Client: What is the phenylalanine near the end of the target chain doing?

Consultant: It sits in a loop beside a helical stretch, and together they form the site. The target is a DUF4160 domain-containing protein from Clostridium, and the binder is an 82-residue helical minibinder. All structures and outcomes here are model-based predictions, untested by experiment.

Client: These are the sequences.

Target: MGKLFAIDYTVIYMKHFDTDRHIDPHFHVKILNTDQKASISILSKTIIAGNIDQYTLKLIQTWIMIHQEELIANWNRAVIGKEIYSINPKFRL

Starting binder: SLRAVMKSFRKQGKAITKEMRSVAKKASPEDAQILQDLINELKDLIKEQESKSAAKAKEVFDAAMILINVNIGRIRARIAAQ

In silico complex, binder last:
């Protein structure tokens, strides 16, 4: 598991070799101290699995627009087992 | 055109930077640093859009403005709660 971004209670991460169930580039989000977690497509910006509240989802979608190139680059590394780098925390959530 | 869009971004960027500096004067040291980071990040983001299409540049700029305003609102709320 490679952590991309963590601020306050929101953790965004990728898993290595994470193509068994979904082949679209995606990441995982977990809201600490809650049961909220989801897998989110980087390209469509939609929830693939799980659930998070609509306000947090809108902020994540906005954040993806800024960091899309970095997210895709990390995805391409993750699917072949290469090191995932944290995203510089620009425009924090 | 990209030229017209970039002029608008710089005008809006100056206005929100002025607001962030005003809020920072009232904020905790930690929150003032968050605002300074946003000021610097917005400046860099605007410059980065000079090589993009007008449509893509607007998308990215509007997203940045949303996140900046969310942060300003959170910091204003913390100031009010002190």
């Amino acid at each position: 598991m490679g952590k991309l971004f963590a601020i306050d209670y929101t953790v965004i991460y990728m898993k290595h070799f994470d193509t068994d169930r979904h082949i679209d580039p995606h990441f995982h989000v977990k809201i600490l101290n809650t049961d909220q977690k989801a897998s989110i497509s980087i390209l469509s910006k939609t929830i693939i699995a799980g659930n998070i509240d609509q306000y947090t989802l809108k902020l994540i979608q906005t954040w993806i627009m800024i960091h899309q190139e970095e997210l895709i680059a990390n995805w391409n590394r993750a699917v072949i087992g290469k090191e995932i780098y944290s995203i510089n925390p620009k425009f924090r959530l | 055109s990209l030229r017209a869009v970039m002029k608008s971004f710089r005008k809006q960027g100056k206005a929100i930077t002025k607001e962030m500096r005003s809020v920072a004067k009232k904020a905790s040291p930690e929150d003032a640093q968050i605002l300074q980071d946003l000021i610097n990040e917005l400046k860099d983001l605007i410059k980065e859009q000079e090589s993009k299409s007008a449509a893509k540049a607007k998308e990215v700029f509007d997203a940045a403005m949303i996140l900046i305003n969310v942060n300003i609102g959170r910091i204003r709320a913390r100031i009010a709660a002190q």

How do they meet?

Consultant: The target's Phe91 lies among the binder's Leu38, Glu41 and Leu45 on helix 2 and Ala64, Leu67 and Ile68 on helix 3. Helix 3 also rests against the target's Thr62, Trp63, Met65 and Ile66. Each variant mutates the binder and is compared with the reference, the best design so far.

Client: In what direction, if any, would alanine 63 to histidine move binding?

Consultant: Sharply downward, by prediction, with no reliable pose. Ala63 nestles against the target's Met65 and Ile66, probably leaving too little room for a ring.

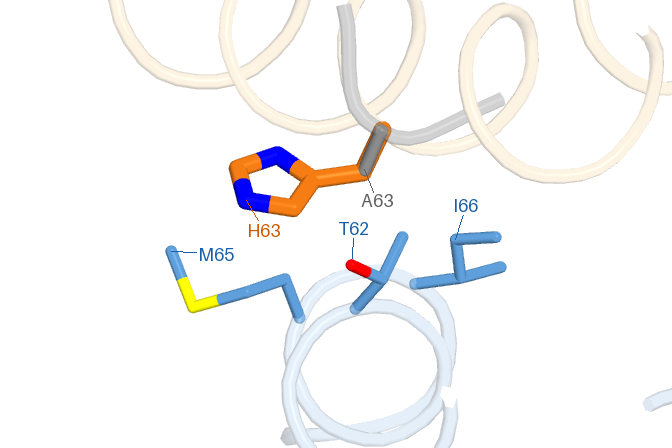
Alanine 63 to histidine near the target's Thr62, Met65 and Ile66, with the old side chain gray, the new one orange and target residues blue. These views use one predicted model apiece and draw its polar contacts as dashes; the discussion ignores those that don't recur across predictions.

Client: Tighter or looser after alanine 63 to tyrosine?

Consultant: Much looser, the model predicts, and it cannot place the binder confidently. An even larger ring presumably pushes the two helices apart.

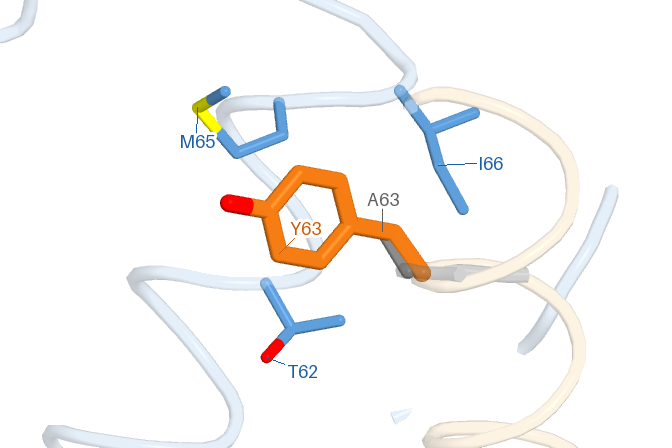
Alanine 63 to tyrosine beside the target's Thr62, Met65 and Ile66.

Client: What's the binding outcome of isoleucine 68 to proline?

Consultant: A large predicted reduction, with no dependable pose. Ile68 presses on the target's Phe91. Proline lacks the amide hydrogen a helix needs, so it likely distorts helix 3 there.

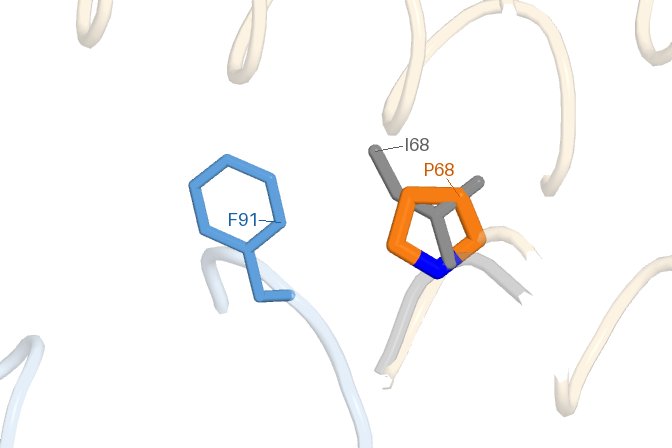
Isoleucine 68 to proline, overlaid on the reference pose, with the target's Phe91.

Client: Which way does binding go with leucine 45 to glutamine plus arginine 74 to histidine?

Consultant: Steeply downward in the prediction, and the pose is uncertain. Leu45 covers the target's Phe91, while Arg74 hydrogen-bonds to its Leu93 backbone. Glutamine is polar and histidine is shorter than arginine, so either could be responsible.

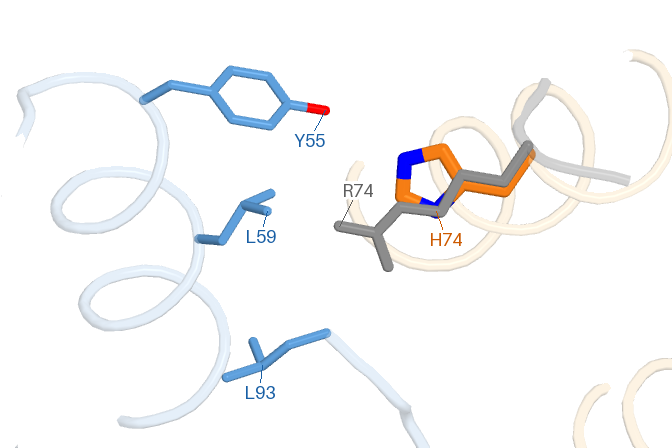
Arginine 74 to histidine near the target's Tyr55, Leu59 and Leu93.

Client: Tighter or looser with glutamate 41 to lysine and leucine 45 to methionine?

Consultant: Far looser, as modelled, without a trustworthy pose. Glu41 lies against the target's Lys90 and Phe91 and hydrogen-bonds to the latter's backbone. Lysine there might repel Lys90, though methionine may also fit Phe91 poorly.

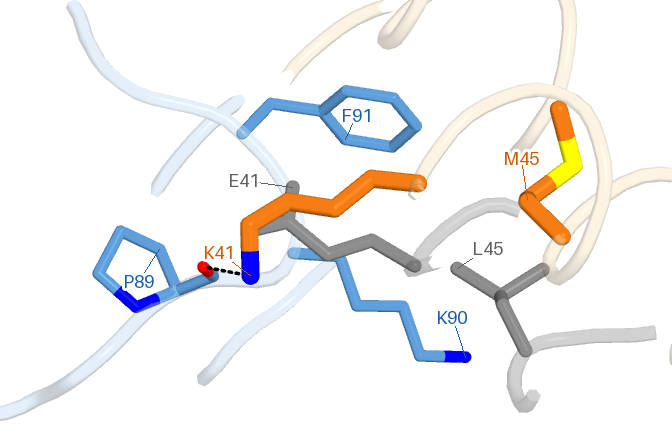
Glutamate 41 to lysine and leucine 45 to methionine by the target's Pro89, Lys90 and Phe91.

Client: What's the outcome of alanine 63 to leucine?

Consultant: A large computed reduction, with no convincing placement. Leucine should suit the target's hydrophobic Met65 and Ile66 chemically, so size looks like the obstacle.

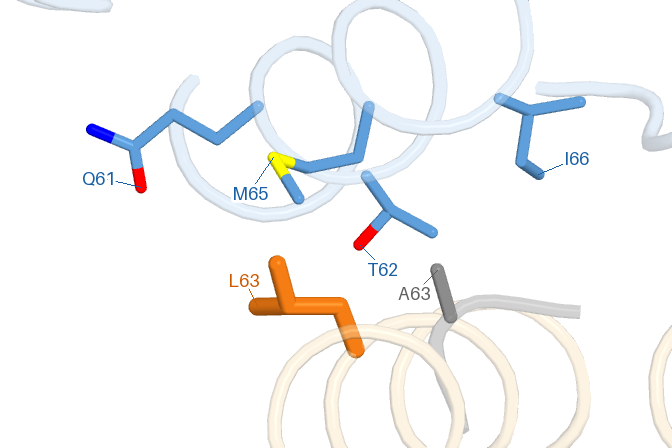
Alanine 63 to leucine beside the target's Gln61, Thr62, Met65 and Ile66.

Client: Where would valine 60 to methionine with alanine 64 to proline move binding?

Consultant: Downward, by prediction. Met60, like valine, only grazes the target's Met65 and Ile66. Pro64 keeps the contact with its Phe91 and adds Ile66, but the binder's Leu67 loses the target's Trp63. Proline may strain the helix, although the mutations cannot be separated.

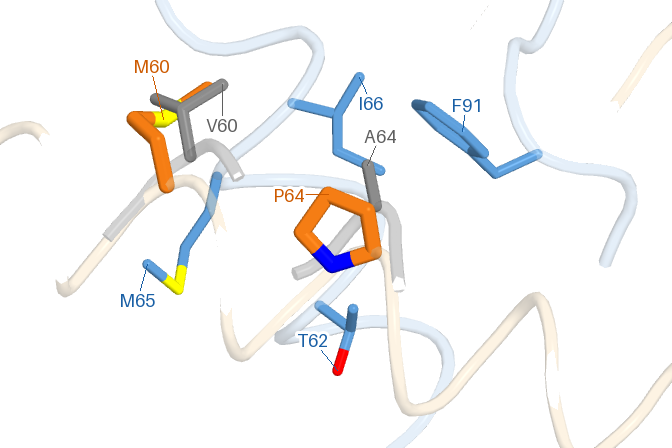
Valine 60 to methionine and alanine 64 to proline near the target's Thr62, Met65, Ile66 and Phe91.

Client: Tighter or looser after asparagine 71 to glutamine?

Consultant: Tighter, the model predicts, and this becomes the reference. Asn71 hydrogen-bonds to the target's Arg92 backbone. Gln71 keeps that bond, adds one to the Leu93 backbone and lies against Arg92, apparently thanks to its extra methylene. The binder's Ala63 also picks up the target's Thr62.

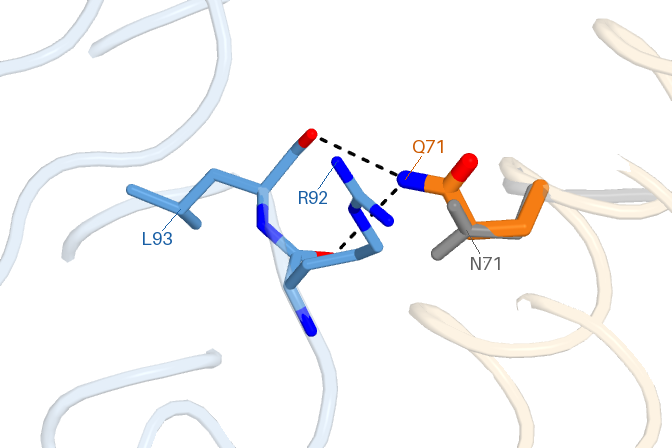
Asparagine 71 to glutamine with the target's Arg92 and Leu93.

Client: What's the binding outcome of leucine 67 to tryptophan?

Consultant: A large predicted reduction, with no reliable pose. Leu67 fits among the target's Thr62, Trp63 and Phe91, bridging helix and loop. An indole is probably the wrong shape for that space.

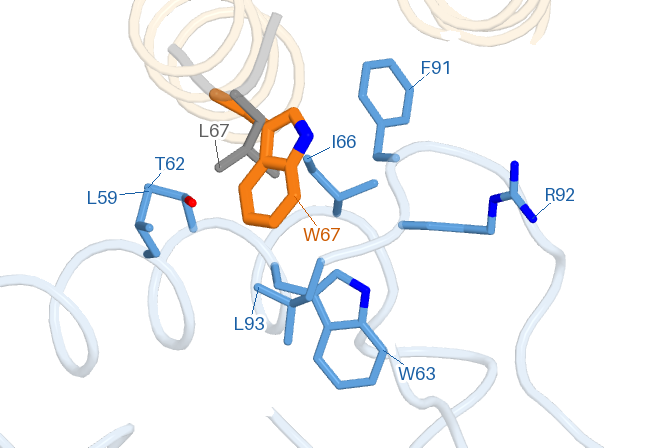
Leucine 67 to tryptophan among target residues including Thr62, Trp63 and Phe91.

Client: In what direction would lysine 56 to arginine move binding?

Consultant: Upward, as computed, so it joins Gln71 in the reference. Lys56 merely brushes the target's Met65 and Gln68. Arg56 hydrogen-bonds to the Met65 backbone and forms a salt bridge with Glu69; its broad guanidinium group can plausibly serve both. The binder's Ala63 loses Met65.

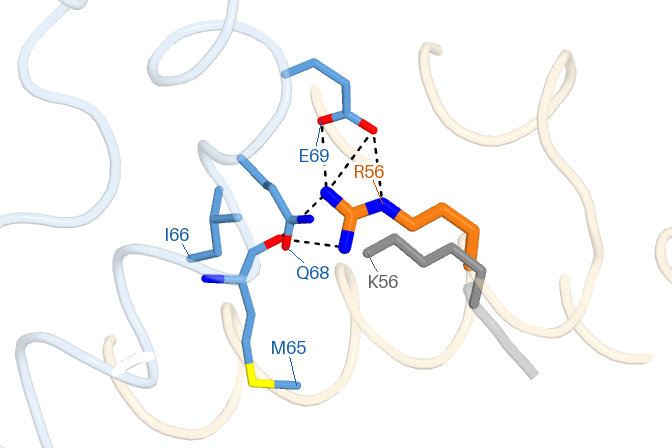
Lysine 56 to arginine near the target's Met65, Ile66, Gln68 and Glu69.

Client: Tighter or looser with glutamate 41 to aspartate and alanine 64 to glycine?

Consultant: Looser, by prediction. Asp41 keeps glutamate's contacts, and the binder's Val60 gains the target's Ile66, but Gly64 scarcely reaches Phe91. Losing alanine's methyl and its helix-forming tendency may be the cost, though aspartate could contribute.

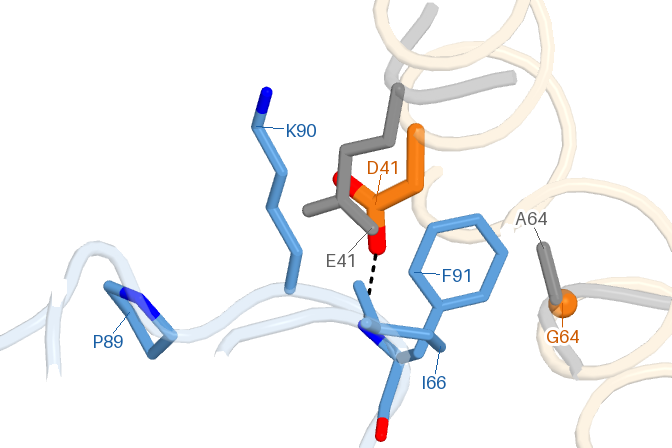
Glutamate 41 to aspartate and alanine 64 to glycine with the target's Ile66, Pro89, Lys90 and Phe91.

Client: What's the outcome of leucine 45 to glutamine with leucine 67 to isoleucine?

Consultant: A large modelled reduction, leaving the pose in doubt. Both leucines touch the target's Phe91. One turns polar and the other branches closer to the backbone, and either might spoil the fit.

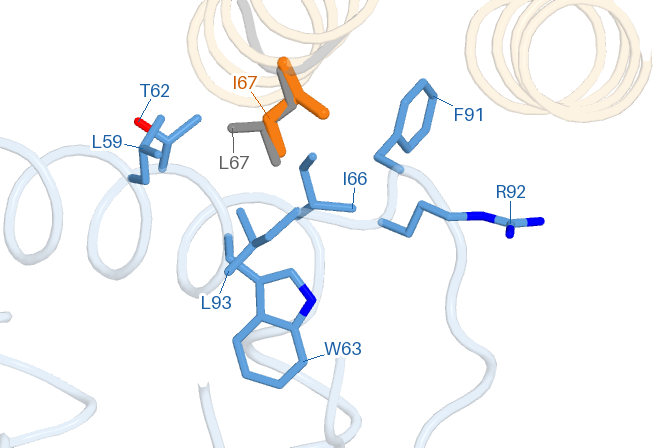
Leucine 67 to isoleucine among target residues including Thr62, Trp63 and Phe91.

Client: Which way would glutamate 48 to arginine plus serine 53 to threonine move binding?

Consultant: Upward, the model predicts, and both enter the reference. Glu48's salt bridge with the target's Lys90 gives way to Arg48 resting on Pro89, which the binder's Glu41 and Asp44 now touch too. Glu41's hydrogen bond moves from the Phe91 backbone to that of Lys90, and Gln71 loses its bond to Arg92. Position 53, in a binder loop, makes no lasting target contact either way. Better coverage of Pro89 may explain the gain, but neither mutation is tried alone.

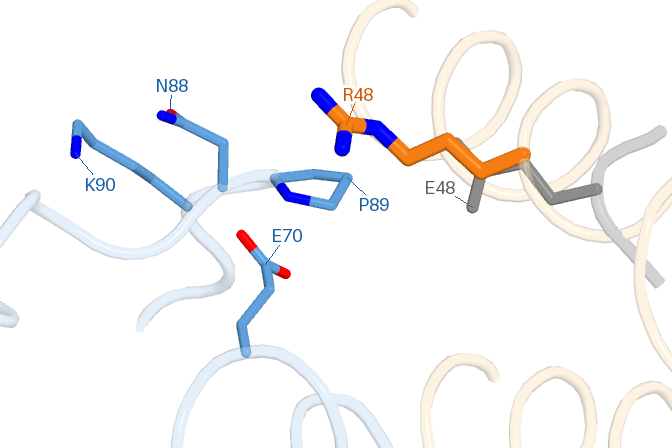
Glutamate 48 to arginine near the target's Glu70, Asn88, Pro89 and Lys90.

Client: Tighter or looser after glutamate 41 to arginine?

Consultant: Much looser in the prediction, with no settled pose. Glu41 touches the target's Pro89 and Phe91 and bonds to the Lys90 backbone. Arginine swaps a hydrogen-bond acceptor for donors and brings positive charge near Lys90, both plausible liabilities.

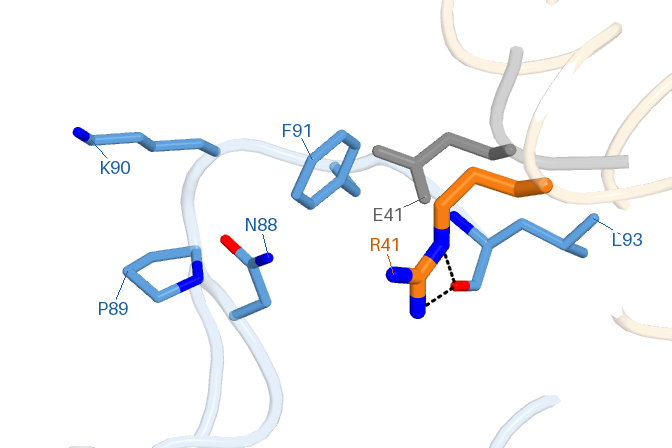
Glutamate 41 to arginine by the target's Asn88, Pro89, Lys90, Phe91 and Leu93.

Client: What's the binding outcome of arginine 56 to tyrosine?

Consultant: A predicted reduction. Tyrosine only skims the target's Met65 and Glu69, giving up the hydrogen bond and salt bridge, which likely explains it. Helix 2 also changes partners: Asp37 pairs with the target's Lys90 and Glu41 bonds to Asn88, while Glu41 and Asp44 leave Pro89.

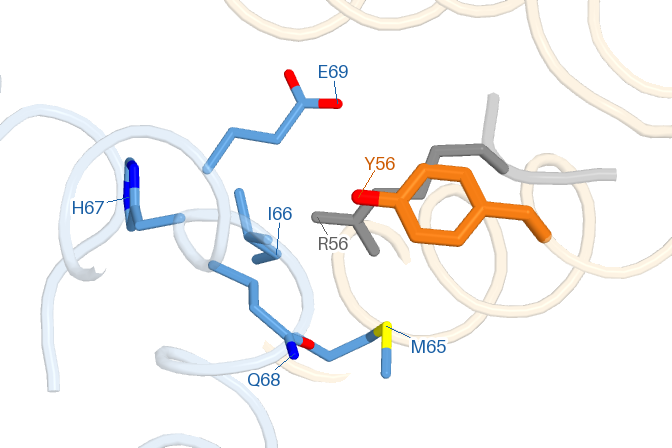
Arginine 56 to tyrosine beside the target's Met65 through Glu69.

Client: Where would glutamate 41 to isoleucine with isoleucine 66 to leucine move binding?

Consultant: Far downward, as modelled, with no credible pose. Isoleucine's side chain cannot hydrogen-bond to the target's Lys90 backbone, and leucine may sit differently on its Thr62. Their shares are unknown.

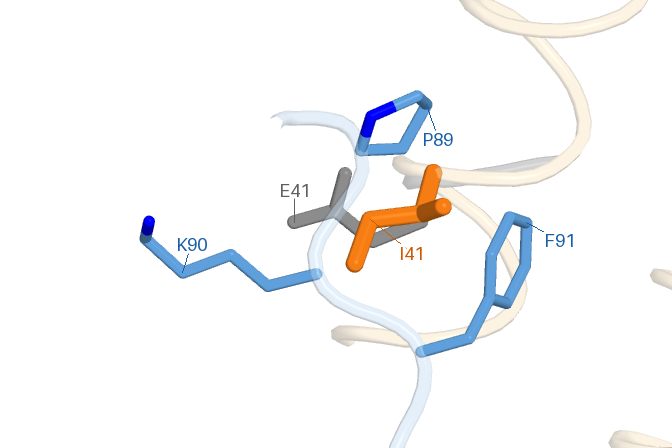
Glutamate 41 to isoleucine, overlaid on the reference pose, with the target's Pro89, Lys90 and Phe91.

Client: Tighter or looser after alanine 63 to tryptophan?

Consultant: Far looser, by prediction, and the placement is unreliable. Ala63 still sits against the target's Ile66, and tryptophan supports the inference that larger side chains do not fit.

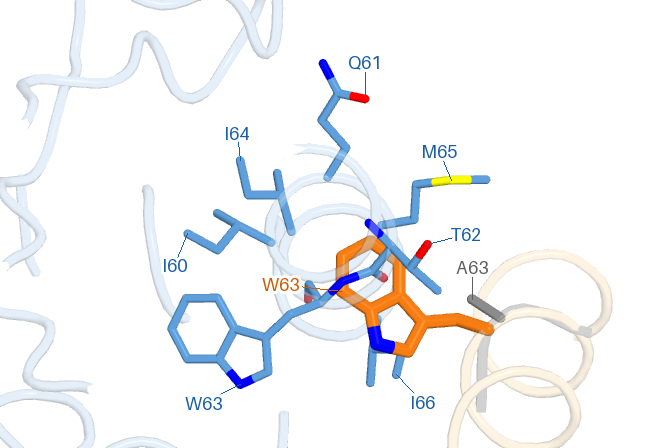
Alanine 63 to tryptophan, overlaid on the reference pose, with the target's Ile60 through Ile66.

Client: What's the outcome of valine 70 to tyrosine?

Consultant: A large computed reduction. Valine hardly reaches the target's Tyr55 and Leu59, whereas tyrosine lies against both. But the binder's Glu41 and Asp44 lose Pro89, and Glu41's hydrogen bond returns to Phe91. The target's Lys90 gains a salt bridge with Asp44 yet sits near the like-charged Arg48. The added bulk may shift the binder unfavorably.

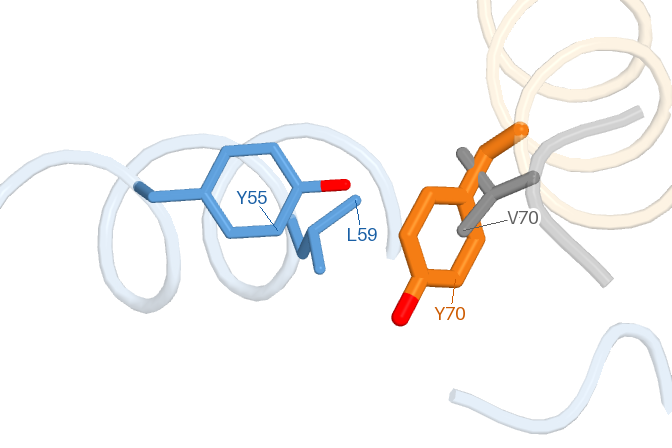
Valine 70 to tyrosine with the target's Tyr55 and Leu59.

Client: In what direction would leucine 42 to arginine move binding?

Consultant: Sharply downward, the model predicts. Leu42 just grazes the target's Phe91, and arginine finds no stable partner. The binder's Glu41 and Asp44 lose Pro89, and the Lys90 backbone bond goes. So light a contact hardly explains the drop; perhaps leucine supports the binder's own core.

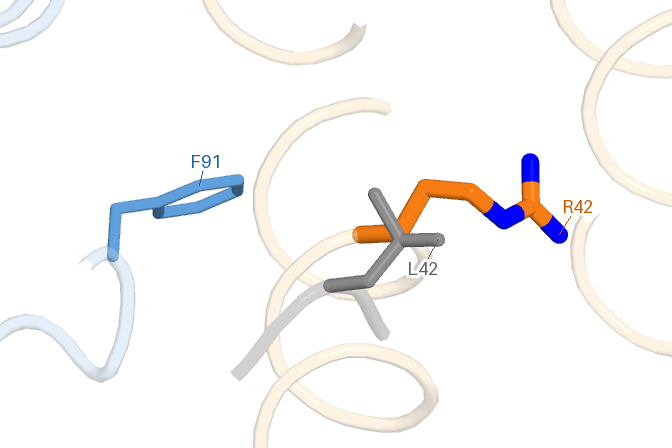
Leucine 42 to arginine near the target's Phe91.

Client: Which design comes out best?

Consultant: The one carrying asparagine 71 to glutamine, lysine 56 to arginine, glutamate 48 to arginine and serine 53 to threonine. Its predicted binding is far better than the starting design's, and its modelled interface is confident.

Final binder: SLRAVMKSFRKQGKAITKEMRSVAKKASPEDAQILQDLINELKDLIKRQESKTAARAKEVFDAAMILINVQIGRIRARIAAQ

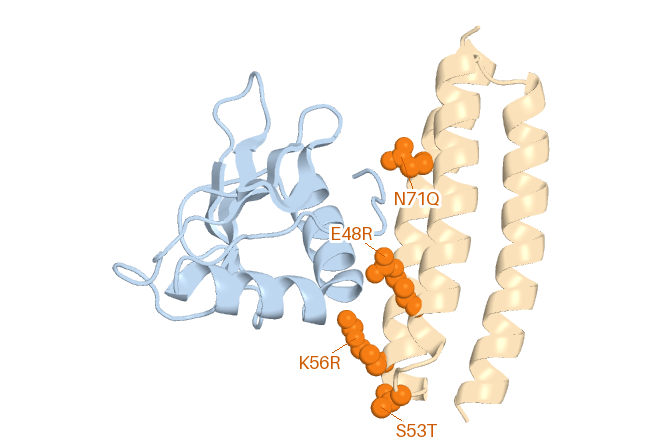
The final complex, with the target pale blue, the binder pale orange and the mutated side chains as orange spheres.

Client: So what does this target want?

Consultant: The predictions favor a hydrophobic cradle for its Phe91, built from the binder's Leu38, Leu45, Ala64 and Ile68, with Leu67 against the target's Thr62, Trp63, Ile66 and Leu93. Binder position 63 should stay small.

Around that core, they favor Glu41 bonding to the target's loop backbone and covering Pro89 alongside Asp44 and Arg48. The binder's Arg56 reaches the target's Met65 backbone and Glu69, while Gln71 rests on the target's Arg92 and Arg74 bonds to its Leu93 backbone.

In the binder, they disfavor bulk at 63, 67 and 70, arginine at 41 or 42, tyrosine at 56 and proline within helix 3. Glutamine at 45 and glycine at 64 also look unfavorable, though each appears only alongside another mutation.